# Changing a minibinder against Skermanella aldolase

The target was an aldolase from Skermanella.

Target sequence: MPASYDRSTIPAPEAACPFEATEGYVVARRNLLIGLWAGRRLGLSGTELETYAREIVAADRDEPGHEDVLRKLRADFKEAGCPISEPELSAQVVSCHAEASRQCAATD

Starting binder sequence: SSRRERAQRESMRRLLREEIRRQLKGAARERLERELEREFEEAERSGEDVGKSMDRIAKSMMARIEAAAAQ

Computed backbone of the complex, before any changes:
Amino acid sequence: MPASYDRSTIPAPEAACPFEATEGYVVARRNLLIGLWAGRRLGLSGTELETYAREIVAADRDEPGHEDVLRKLRADFKEAGCPISEPELSAQVVSCHAEASRQCAATD
Amino acid sequence: SSRRERAQRESMRRLLREEIRRQLKGAARERLERELEREFEEAERSGEDVGKSMDRIAKSMMARIEAAAAQ
């Protein structure tokens, strides 16, 4: 697994609606995977990589969408001198989301 | 469960819609939003495996978004 710590248990399900609880787990897992990918792109490893991934998970505080995560990624990549194209950013987000969905389904 | 499968499809549908809205405007945005809705409606009706349908739709829609954004 790309993640070495269990972030899939961070959000406690709040609602009676299973869709909202399931989506929350998938999104948290997706953001963890995004953070691991992005941290590696920034040259981070070990504890620094894990810390960065946790920051990405924490950056997504809005219920709808993922704009805060994208804004942070663009800024971090630009600051590091390795800006990302929008097609590559989109492809990684979608890929991480699909993988997060598979991982969350497998835990059933 | 079918509830979990529906939630997974809705989660991917929402993500792809946000990507369309982020990258496209005007008529191209509206066209791709309609195509996205049709893809997920057809996948739900067909009973296709949820993992396979999500992978297929995501790949297809991302290619269409990229092509439209290049216009």

All structures and binding outcomes here were predicted by computation, not measured.

1. The first mutant carried E10F, in the binder's first helix, where the glutamate had rested against the target's F19. The predicted consequence for binding was a large loss, and the starting design remained the incumbent. The mutant could not be placed reliably on the target, so no contacts explained why an aromatic ring near F19 fared so poorly.

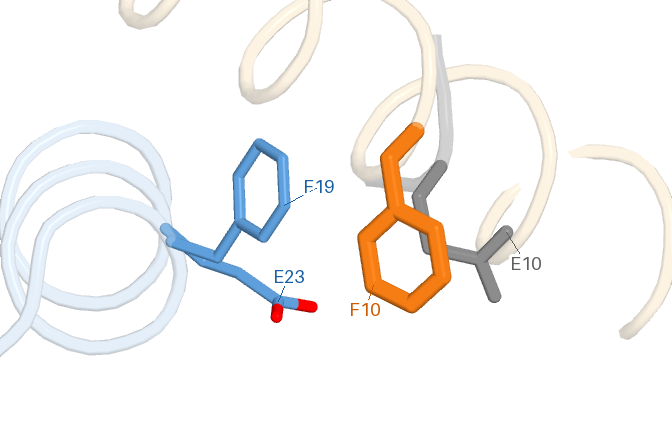
E10F beside the target's F19 and E23, with the old side chain in gray, the new one in orange and target residues in blue. Dashes in these pictures mark polar contacts in a single prediction; the discussion ignores those that don't recur across predictions.

2. Q8D changed a first-helix glutamine that only grazed the target's S101 and A105. The computed verdict was a loss, and the change was dropped. The aspartate made just a glancing contact with the target's V26. A short, charged side chain probably suited this largely uncharged patch poorly, and aspartate is also a weak helix former.

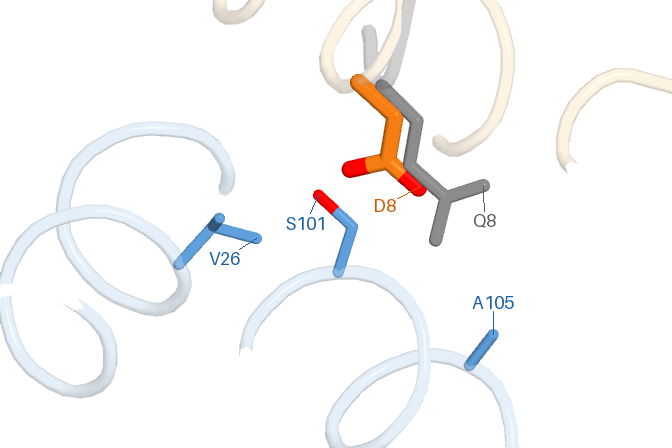
Q8D with the target's V26, S101 and A105.

3. A7T enlarged a first-helix alanine that sat against the target's F19 and T22. Predicted binding stayed about level, so the incumbent was kept. The threonine held on to T22 but not F19, while the binder's Q8, R14 and E18 gained packing against the target's S101, E23 and G65, respectively. These shifts may have roughly cancelled out.

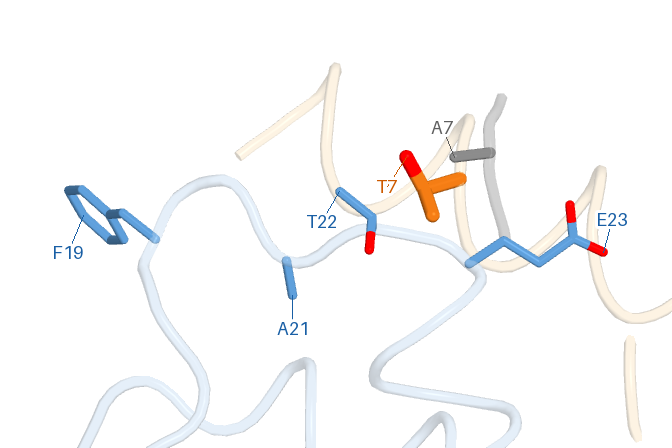
A7T among the target's F19, A21, T22 and E23.

4. R22W replaced a first-helix arginine with several target partners: it lay against L70, formed a salt bridge with E86 and hydrogen-bonded to S90, though it also sat near the positive R74. Modelled binding was far down against the incumbent, which stayed. No dependable bound arrangement emerged. Tryptophan cannot form the salt bridge, and its rigid rings may have fitted badly where a flexible chain had been.

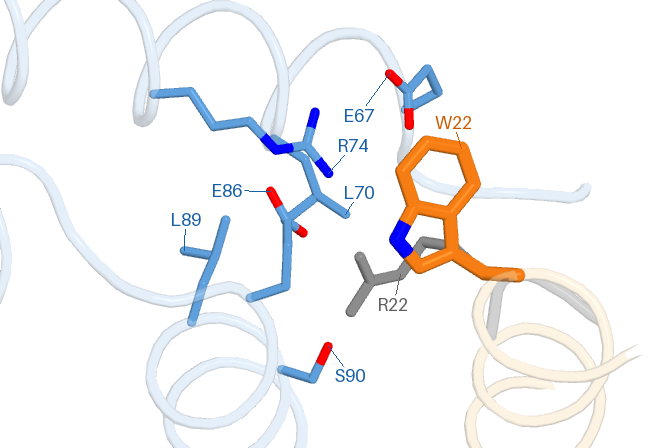
R22W with target residues including L70, R74, E86 and S90.

5. M12Y and L15I came together in the middle of the first helix. The methionine had touched the target's H97 and A98, and the leucine had nestled among its H66, V93, V94 and H97. With both changes, predicted binding appeared greatly diminished, and neither was kept. The binder's position became uncertain. A bulkier ring or a branch nearer the backbone could have spoiled a close fit, but neither change was tried alone.

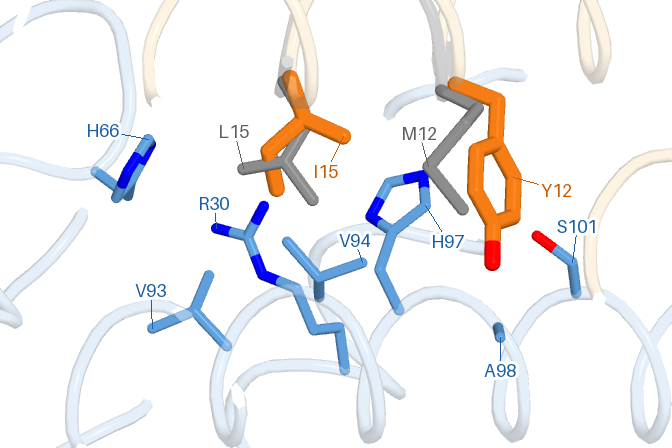
M12Y and L15I with target residues including H66, V93, V94, H97 and A98.

6. R14L and E19M made two charged first-helix residues hydrophobic. The arginine had leaned on the target's F19 and paired with its E23, while the glutamate had hydrogen-bonded to the target's H66 and S90. The expected effect on complex formation was a loss, and the incumbent stood. There was no trustworthy structure to inspect. Neither new side chain can reproduce those polar links, so either could have been responsible.

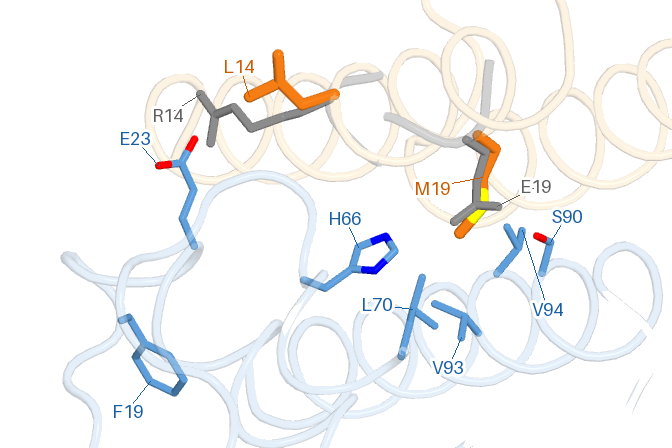
R14L and E19M with target residues including F19, E23, H66 and S90.

7. E19Y changed that glutamate alone, putting tyrosine where it had bonded to the target's H66 and S90. The verdict from the prediction was a large loss, and the glutamate stayed. The mutant had no well-defined placement. Together with the previous mutant, this suggested that the site preferred a compact carboxylate able to accept hydrogen bonds from both partners.

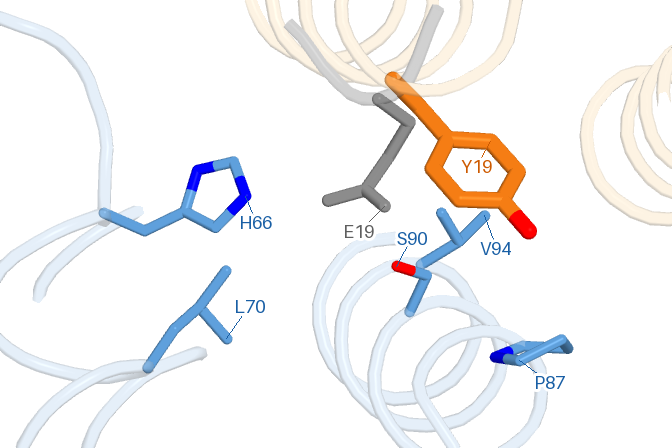
E19Y near the target's H66, L70, P87, S90 and V94.

8. Q8A and S11Q shortened one first-helix side chain and lengthened another. The original glutamine had brushed the target's S101 and A105, and the serine had hydrogen-bonded to its H97. Given the pair, computed binding dropped, and both were discarded. The complex was too uncertain to read. A glutamine at position 11 may have been too long to keep the serine's bond, although a cost from Q8A could not be excluded.

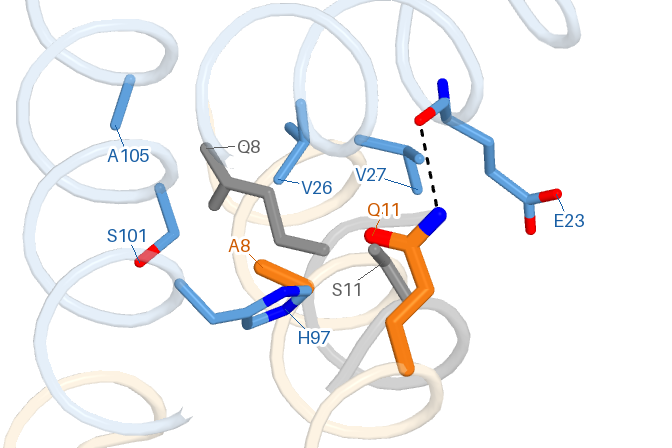
Q8A and S11Q with target residues including V26, H97, S101 and A105.

9. E10P was combined with A58L, in the third helix. The glutamate had lain against the target's F19, and the alanine had just reached its V94. Predicted binding was sharply down relative to the incumbent, still the starting design. No convincing complex was obtained. Proline lacks the backbone hydrogen that a helix uses for bonding, making it a plausible culprit, but the larger leucine might also have crowded the interface.

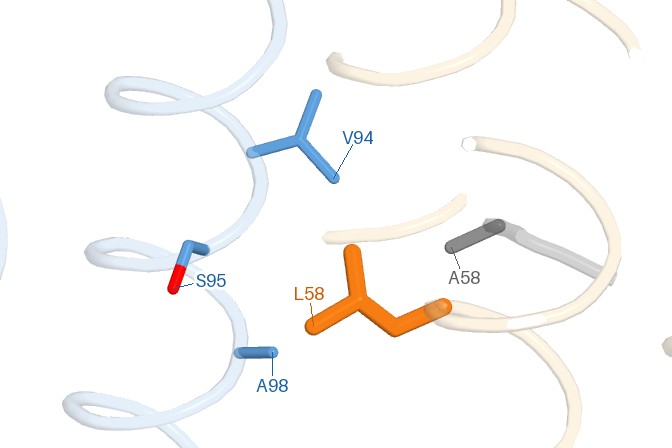
A58L beside the target's V94, S95 and A98.

10. Q23R replaced a glutamine, late in the first helix, that hydrogen-bonded to the target's S90. With arginine there, modelled binding appeared greatly enhanced, and this mutant became the incumbent. The arginine kept the S90 bond and also lay against the target's E86. Its longer reach and its positive charge near an acidic residue probably helped, though no salt bridge was seen.

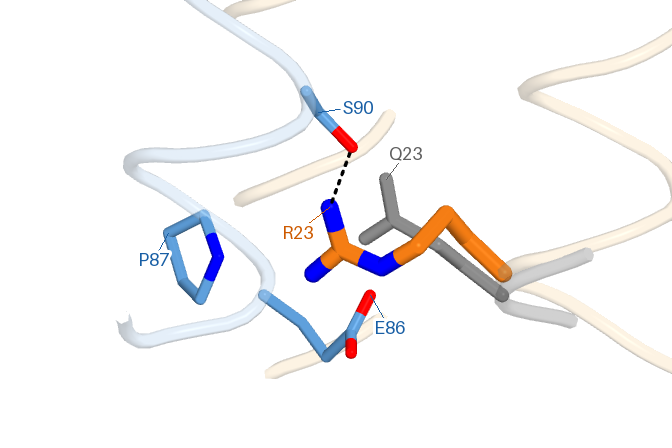
Q23R with the target's E86, P87 and S90.

11. Q8V was added on top of Q23R. In that design, the glutamine only skimmed the target's T22, S101, C104 and A105. The predicted result was a gain in binding, and the change was carried forward. Valine settled against S101 and C104. Elsewhere, the binder's R4 gained contact with the target's F19 and a hydrogen bond to its T107, and the binder's D55 packed against the target's R102. A compact hydrophobic group seemed to suit this patch better than glutamine or aspartate had.

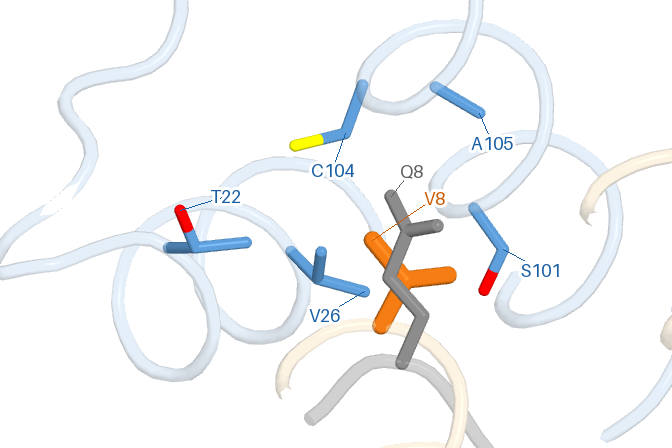
Q8V among the target's T22, V26, S101, C104 and A105.

12. R22E reversed the charge of the arginine that touched the target's L70, E86 and S90 and sat close to its R74. The computed verdict was a loss, and arginine was retained. The glutamate found no lasting partner. The binder's L15 also lost its packing on the target's H66, E19 its hydrogen bond to that histidine, and D55 its packing on the target's R102. Pairing with E86 apparently mattered more than relieving repulsion from R74.

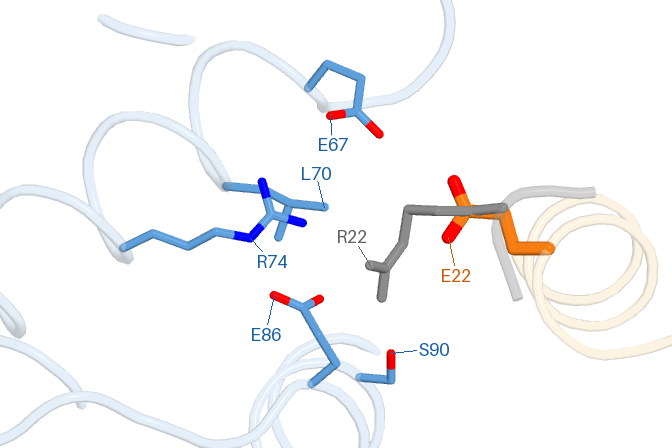
R22E near the target's E67, L70, R74, E86 and S90.

13. E10R came with M62A, in the third helix. In the incumbent, the glutamate made only faint contact with the target's E23, while the methionine rested on its S90 and V94. Predicted binding rose, and both changes joined the incumbent. The arginine still only grazed E23, and the alanine scarcely reached V94. The binder's S11 gained contact with the target's V26, while its R22 lost the S90 bond and its D55 lost packing on the target's R102. These contacts did not clearly explain the gain, and neither change could be credited alone.

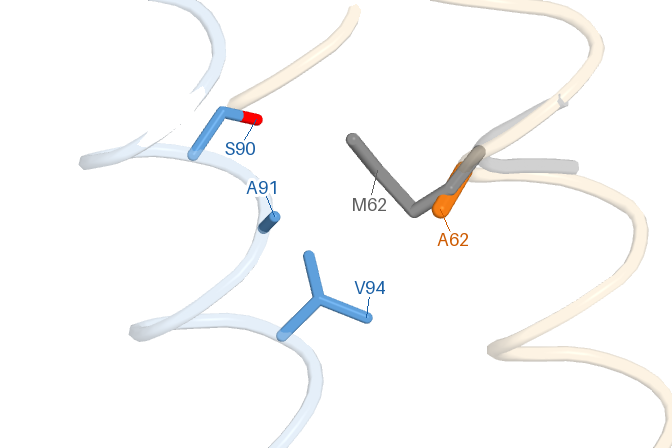
M62A beside the target's S90, A91 and V94.

14. E18N shortened and neutralized a first-helix glutamate that lay against the target's loop residues G65 and H66. Modelled binding was roughly flat against the incumbent, so the change was not adopted. Asparagine touched the same residues more lightly, suggesting that close packing at this position contributed little.

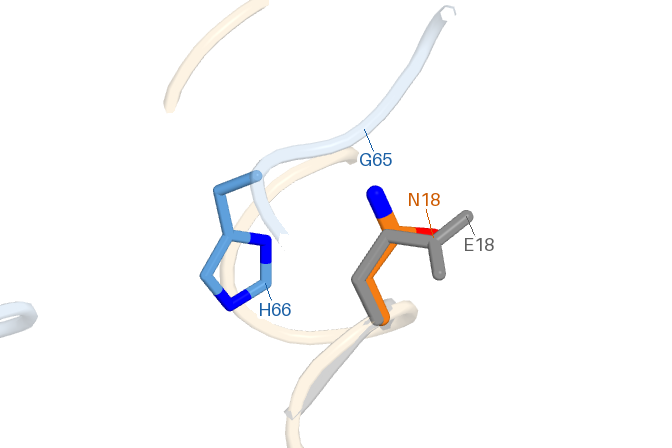
E18N next to the target's G65 and H66.

15. D49E and E66F altered a binder loop and the third helix, respectively. The aspartate had no consistent target contact, and the glutamate rested on the target's P87. In their presence, predicted binding appeared much diminished, and both were dropped. The new glutamate brushed the target's A105, the phenylalanine spread across its P87, S90 and A91, and the binder's R22 gained a salt bridge with the target's E67. However, the binder's L15 lost packing on the target's V93, as did its E18 and E19 on the target's H66. The ring may have nudged the first helix out of position, though its effect was not isolated.

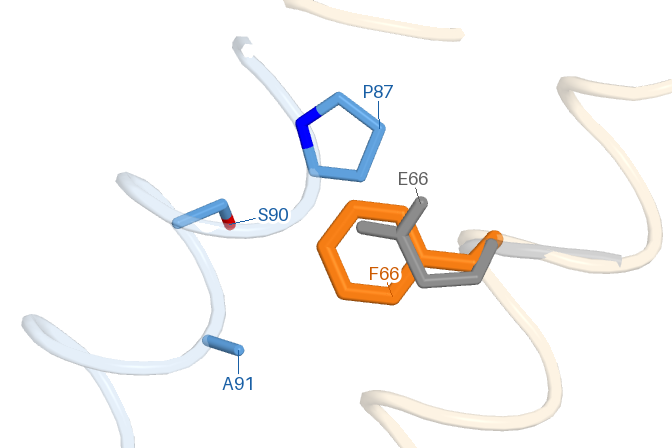
E66F with the target's P87, S90 and A91.

16. R22F put phenylalanine in place of the arginine that lay on the target's L70, near R74, and paired with its E86. Computed binding fell, and the incumbent held. The ring made only marginal contact with R74 and E86, and the binder's R23 lost its packing on E86 too. As with tryptophan and glutamate, the likely problem was the removal of a long, positive partner for E86.

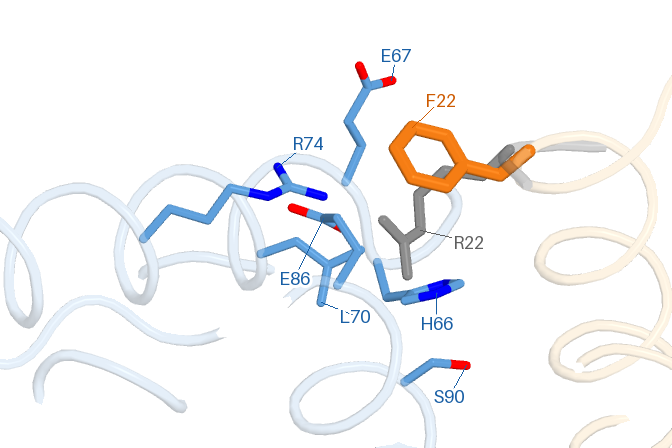
R22F with target residues including L70, R74, E86 and S90.

The best design overall was mutant 13, carrying Q8V, E10R, Q23R and M62A. It was predicted to bind far better than the start, with a confidently modelled interface.

Final binder sequence: SSRRERAVRRSMRRLLREEIRRRLKGAARERLERELEREFEEAERSGEDVGKSMDRIAKSMAARIEAAAAQ

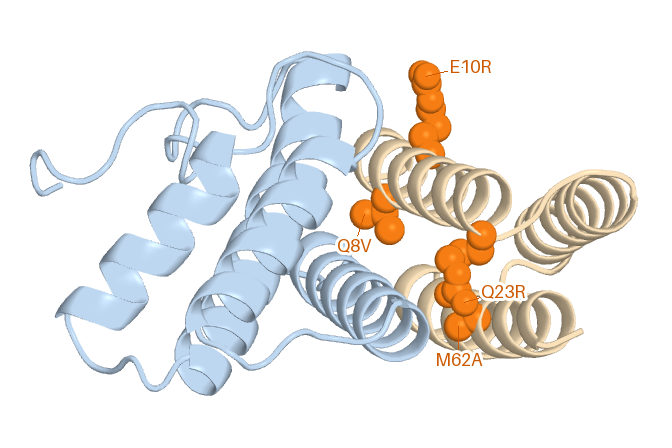
The whole final complex, with the target in pale blue, the binder in pale orange and side chains that differ from the start as orange spheres.

Against this target, the predictions favored an interface carried mainly by the binder's first helix. Its middle was hydrophobic, with M12, L15 and L16 covering the target's V93, V94, H97 and A98, and a compact valine at position 8 meeting the target's S101 and C104. Small residues sat at binder positions 7 and 11, the latter a serine bonded to the target's H97.

Around that core, the predictions favored matched polar partners: binder R14 for target E23, binder E19 for target H66 and S90, and arginines at both 22 and 23 for target E86. The third helix added support, with M54, D55 and E66 meeting the target's S101, R102 and P87. Binder position 7 tolerated threonine and position 18 asparagine, while arginine at 10 and alanine at 62 were favored as a pair.

The predictions argued against aromatic rings at binder positions 10, 19 and 22, and against acidic residues at 8 and 22. Less directly, because these changes came in pairs, they also argued against proline in the first helix, reshaping M12 and L15, and extra bulk at 11, 58 or 66. New contacts at the edge did not appear to make up for loosened packing in the middle.